How does a small helical protein cover a patch of greasy and aromatic side chains while accommodating the charged and polar groups around it? That is the problem posed by this site on a DUF2017 domain-containing protein from Microbacterium.

The target: MSDTLMLPIAHIEARNLIDLIDQFTELLDDPDAHADPGVQRLTPILYPDDIAASDAFAALTSDDLRGRRKADAHTVRASLSAAASDPLEEGHELVPVDLEIDAAGLDSWMRTLTALRLVIAERLGIETEADHDPNDPRFGVYNWLGYRLETLLDAAEEAGI

The starting minibinder, 63 residues long: PASEYFERLVEKAVKRAENDGSPAAGGLAQFLQSVLDFAEESGDEDESPEEAMKNFFRWLLRR

This is the structural model for those sequences.
């Protein structure tokens, strides 16, 4: 008996998530990542009433936080590699594959998908839920990741993880 | 061309989401529609579907 959950995901979802993760990793590896507003969204705000103190804390911790984000992203990417090993073929894009995810992988998945949504929200100008236009096609990736998070949480609950 | 490929794929994904009613199927359809809209605005007919997808993510994550 394995303490893992099985997550069904379409072949094109697996491939696209790998591509998105690769772009995310490149973003985090950029020498100027610390100045990127999207990357700054990944840093906790500990002093909401003191911008200078919050900036000083972010500057002190940002390399470590980016390193942990990259490690989580690598774990997610490894989970997807078998499902996305073949080229996309017409007619197979929407065929599901089951991913096996253990408890540590679940944590990495949740943190990575959440981080991606924060960066995308910054790029698209989402500051509050009221800013979200559910019919805007530019928000399609943001919404897709949200639904994947919900599905992941539902699967984890069903598996007792 | 990439736009024609994604147009066919979006049509299939939307029909699947309508039949299944699941939020995840709807989310995939929304995602693919975003890629299609981006590919149509670029107008680059030499672009492969794979290139179009990578350009879309680069656009989304830049700045």
């Amino acid at each position: 008996m394995s303490d893992t959950l099985m997550l069904p995901i379409a072949h094109i979802e697996a491939r696209n998530l790998i591509d998105l993760i690769d772009q995310f990793t490149e973003l985090l590896d950029d020498p100027d990542a610390h100045a990127d507003p999207g990357v700054q969204r990944l840093t906790p705000i500990l002093y909401p009433d003191d911008i200078a103190a919050s900036d000083a804390f972010a500057a002190l911790t940002s390399d470590d936080l980016r390193g942990r984000r990259k490690a989580d992203a690598h774990t997610v990417r490894a989970s997807l590699s078998a499902a996305a090993s073949d080229p996309l073929e017409e007619g197979h894009e929407l065929v599901p594959v089951d991913l096996e995810i253990d408890a540590a992988g679940l944590d990495s998945w949740m943190r990575t998908l959440t981080a991606l949504r924060l960066v995308i929200a910054e790029r698209l100008g989402i500051e509050t839920e009221a800013d979200h236009d559910p019919n805007d096609p530019r928000f399609g990736v943001y919404n897709w990741l949200g639904y994947r998070l919900e599905t992941l949480l539902d699967a984890a609950e069903e598996a007792g993880i | 061309p990439a736009s024609e490929y994604f147009e066919r794929l979006v049509e299939k994904a939307v029909k699947r989401a309508e039949n299944d009613g699941s939020p995840a199927a709807g989310g995939l359809a929304q995602f693919l529609q975003s890629v299609l809209d981006f590919a149509e605005e670029s107008g680059d007919e030499d672009e492969s579907p794979e290139e179009a997808m990578k350009n879309f993510f680069r656009w989304l994550l830049r700045r």

Binder helix 1 lies beside the target loop carrying E93 and L94, helix 2 crosses target W144 and Y147, and helix 3 covers target L20, I120 and V141. All structures and effects on binding here are computed, and none is measured. Each mutant is compared with the parent, the best design so far, and its changes are dropped unless it improves on that parent.

## S34D+L60M

Q: If S34D+L60M were made, would the binder lose grip on the target?

A: No, its predicted grip stays about the same. D34 keeps the hydrogen bond to the backbone of target G140 but loses that to P137. M60 still covers target I120 and V141, trading L124 for R138, so a flexible hydrophobic side chain seems an adequate substitute for leucine.

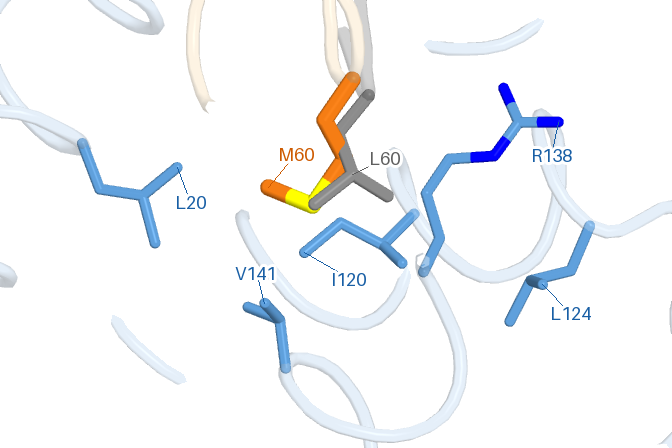
L60M near target I120, L124, R138 and V141, with the old side chain gray, the new one orange and target residues blue. In every panel, a dashed line is a polar contact in that particular model; some don't hold up in repeat predictions, and the text doesn't count them.

## E50L

Q: What's E50L likely to do to binding?

A: Likely nothing, the prediction says. E50 only grazes target R15, and leucine finds no lasting partner, so its greasy surface apparently goes unused.

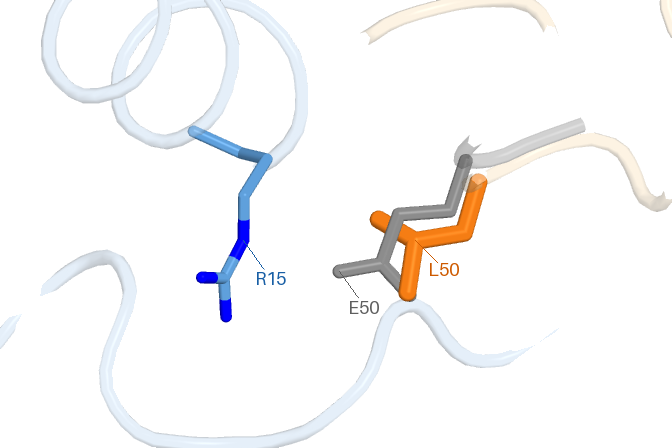
E50L beside target R15.

## L9D

Q: Up, down or flat: how does L9D affect binding?

A: Flat, as modelled. L9 rests against target E93 and L94, whereas aspartate hardly reaches the target. Binder Y5 and R8 also lose their links to target E93 and E90, suggesting that these loop contacts contribute little.

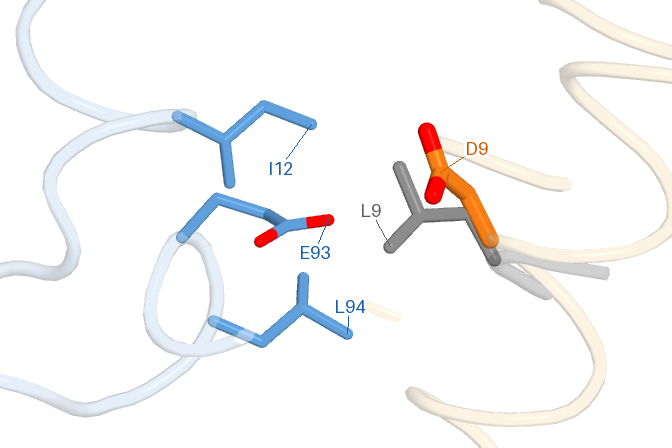
L9D with target I12, E93 and L94.

## Y5F+K12P

Q: What's the verdict on Y5F+K12P?

A: Neutral, with predicted binding essentially unchanged. Lacking a hydroxyl, F5 gives up the hydrogen bond to target E93 but lies against it and I12. Proline, like the lysine before it, skims target L94. It usually strains a helix, yet the pair shows no net cost.

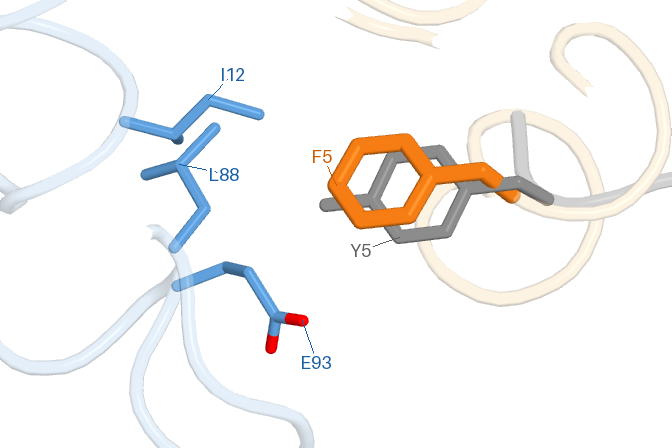
Y5F among target I12, L88 and E93.

## A13F

Q: Would the A13F mutant lose grip on the target?

A: Yes, its grip is predicted to loosen. Phenylalanine leans on target L94, which alanine scarcely reaches, while binder L9 loses that same partner and binder L28 gains target W144. The ring may displace its neighbours, though the contacts do not clearly explain the loss.

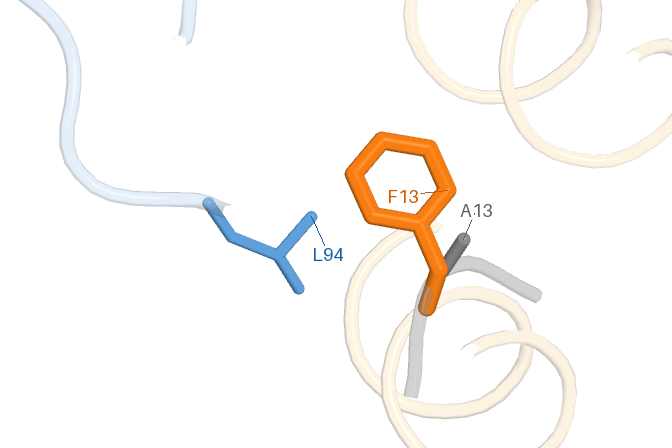
A13F next to target L94.

## K12E

Q: What is K12E likely to do?

A: Computed binding hardly moves. Lysine sits at the fringe of target G91 and L94, and glutamate brings a like charge near target E93. Binder R8 gains a salt bridge to E93, perhaps offsetting the repulsion.

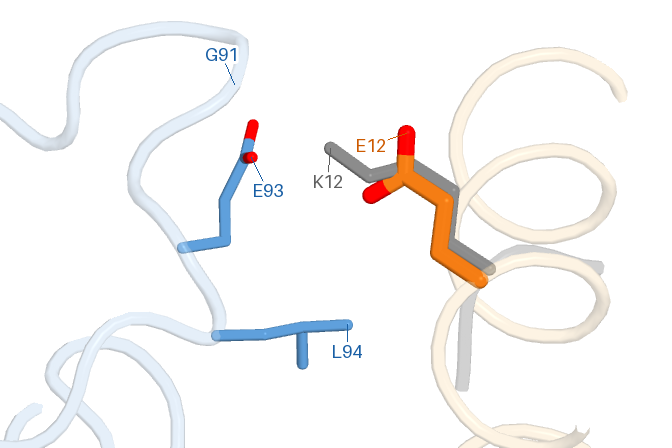
K12E with target G91, E93 and L94.

## F31I+F56E

Q: Does F31I+F56E send binding up, down or leave it flat?

A: Far down, in the prediction. In the parent, both rings meet target V141, and F31 also touches target N16 and W144. The mutant cannot be placed reliably, so its contacts are unknown. Removing both rings and putting a charge beside valine plausibly spoils a hydrophobic patch, but neither change can be blamed alone.

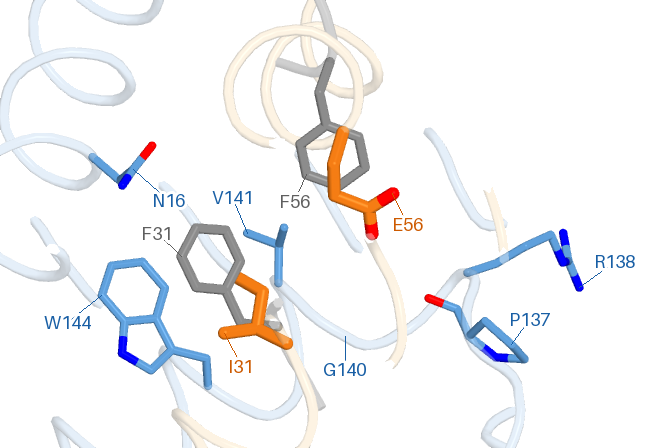
F31I+F56E with target N16, V141 and W144.

## L61F

Q: What's the verdict on L61F?

A: Neutral, with no real shift in expected binding. Phenylalanine retains leucine's contacts with target L20, Q23 and F24 and its backbone hydrogen bond to R123, and adds V119 and I120. There appears to be room for a ring, but leucine may already bury enough.

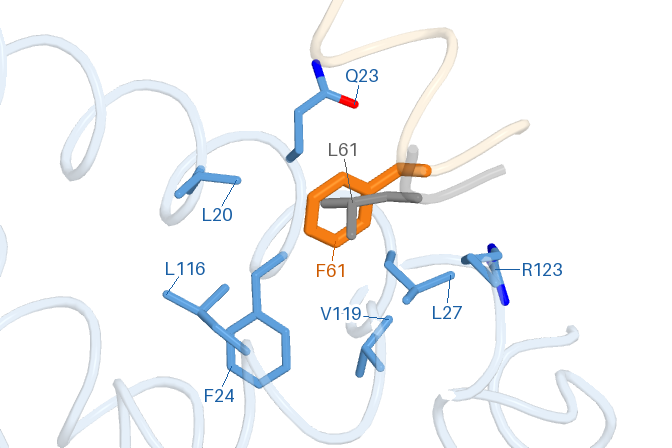
L61F among target L20, Q23, F24, V119 and R123.

## G27F+R63N

Q: If G27F+R63N were made, would it lose grip?

A: No, its predicted grip tightens, and this mutant becomes the parent. Glycine leaves target W144 and Y147 almost untouched, whereas F27 settles against both and N143. Binder A24 now meets Y147 too. Position 63 only brushes target R123 before and after. Covering aromatic surface is the likelier source of the gain, though the changes are not tested separately.

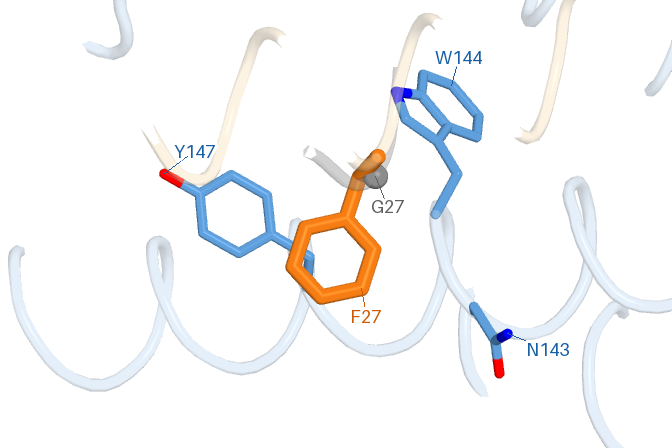
G27F with target N143, W144 and Y147.

## R58V

Q: What's R58V likely to do to binding?

A: Likely nothing, as computed. Valine touches target Q23 just as arginine does, suggesting that this contact needs neither length nor charge.

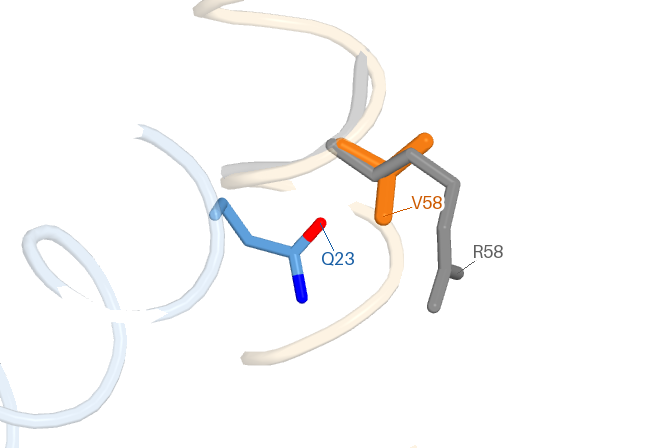
R58V beside target Q23.

## L60Y

Q: Up, down or flat for L60Y?

A: Predicted binding goes down. Tyrosine keeps leucine's contacts with target I120 and V141 and adds a hydrogen bond to the backbone of R138. Since methionine is tolerated here in an earlier pair, the trouble may be a rigid, polar-tipped ring in a snug, greasy space.

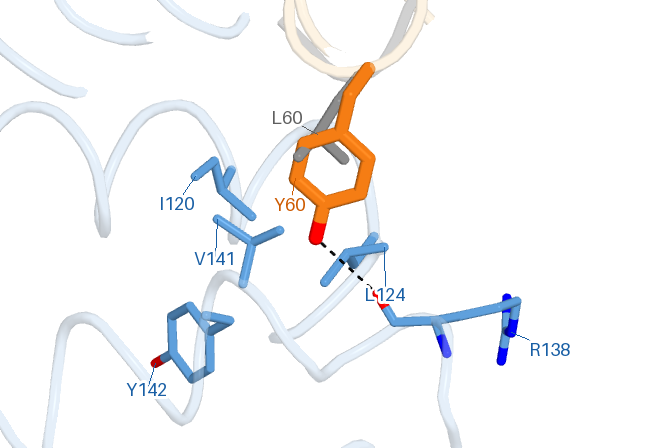
L60Y among target I120, R138 and V141.

## P49L+K54M

Q: What's the verdict on P49L+K54M?

A: Unfavourable, with weaker binding predicted. Position 49 loses its faint touch on target L88. K54 lies against target D19, whereas methionine leaves it and only skims Q23. Losing a positive charge near aspartate could matter, but so could replacing the proline.

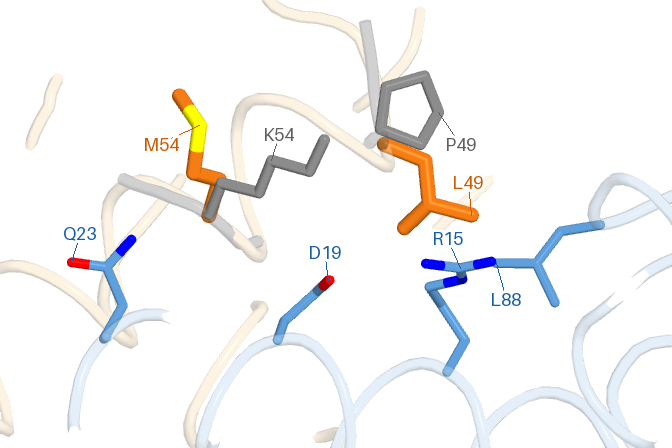
P49L+K54M with target R15, D19, Q23 and L88.

## F31Y+P49M

Q: Would F31Y+P49M loosen the binder's grip?

A: No, the modelled grip is much the same. Tyrosine preserves the ring's contacts with target N16, V141 and W144, reaches G140 and hydrogen-bonds to N16. That bond may only repay the cost of taking a hydroxyl out of water. M49, like proline, stays marginal to target L88.

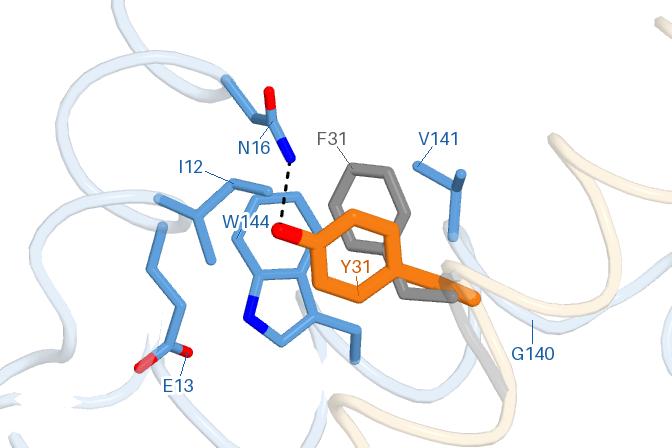
F31Y among target N16, G140, V141 and W144.

## F31Q

Q: What is F31Q likely to do to binding?

A: Little or nothing, by prediction. Glutamine reaches the same target residues as phenylalanine, N16, V141 and W144, and hydrogen-bonds to N16. A ring therefore seems dispensable here, at least with binder F27 present.

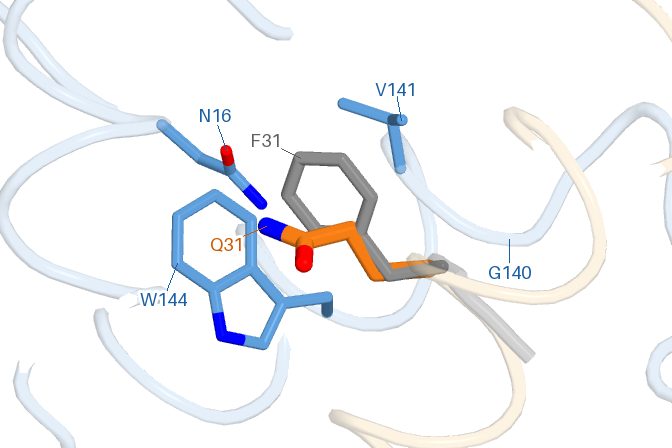
F31Q with target N16, G140, V141 and W144.

## F57L

Q: Up, down or flat: how does F57L affect binding?

A: Up, by a large predicted margin, and this mutant becomes the parent. Phenylalanine spreads across target N16, D19, L20 and Q23, while leucine touches just D19 and L20. The smaller side chain may let helix 3 seat more comfortably, although the contacts alone do not account for the gain.

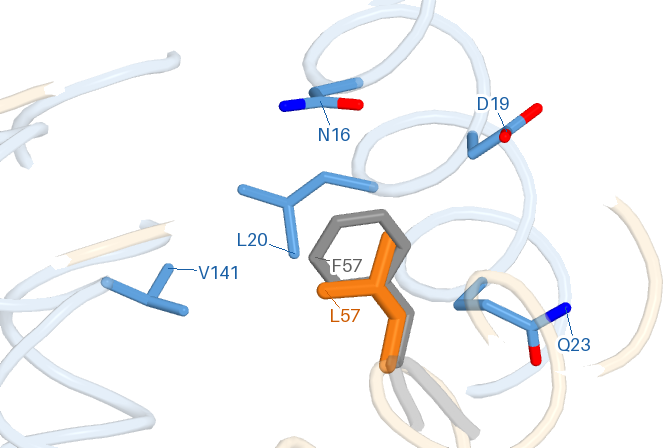
F57L among target N16, D19, L20 and Q23.

## Q30H+N63D

Q: What's the verdict on Q30H+N63D?

A: Unfavourable: binding is expected to weaken. Histidine rests on target G140 and forfeits glutamine's hydrogen bond to N143. The backbone at position 63 loses its hydrogen bond to target R138, and binder R62 exchanges a hydrogen bond with target E26 for a salt bridge. The lost bonds may explain the decline, but either change could be responsible.

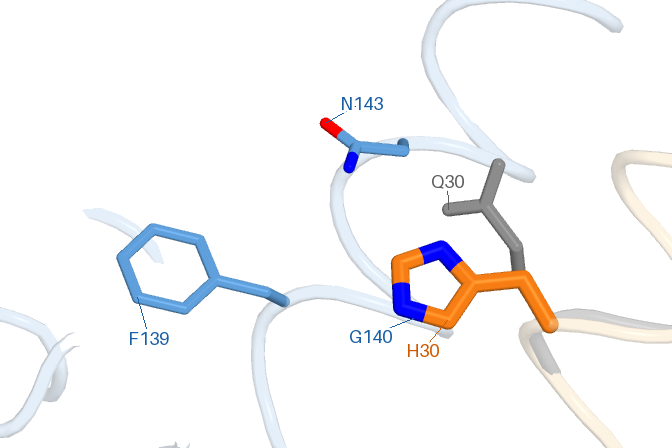
Q30H near target F139, G140 and N143.

## What this target wants

The best design overall is G27F+F57L+R63N, predicted to bind far better than the start through a confidently modelled interface.

Its sequence: PASEYFERLVEKAVKRAENDGSPAAGFLAQFLQSVLDFAEESGDEDESPEEAMKNFLRWLLRN

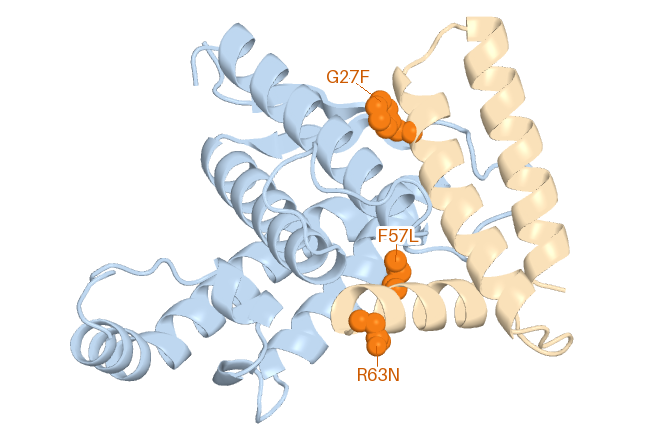
The final complex, with the target pale blue, the binder pale orange and side chains that differ from the start as orange spheres.

The predictions favour an interface carried by binder helices 2 and 3. On helix 2, they favour an aromatic ring at 27 against target W144 and Y147, a gain seen together with R63N. Position 31 accepts phenylalanine, tyrosine or glutamine, each spanning target N16, V141 and W144.

On helix 3, they favour hydrophobic side chains of the appropriate size: leucine over phenylalanine at 57 against target L20, leucine or methionine at 60 against target I120 and V141, and leucine or phenylalanine at 61 beside target F24. Binder F56 by target V141, K54 by target D19, and the hydrogen-bonding Q30 and N63 look worth keeping, though that evidence comes from paired changes.

The predictions argue against tyrosine at 60, phenylalanine at 13, and stripping the rings from 31 and 56 while adding a charge. Most changes on helix 1 make little difference. Across this site, computed binding appears to reward fit more than added bulk or an extra hydrogen bond.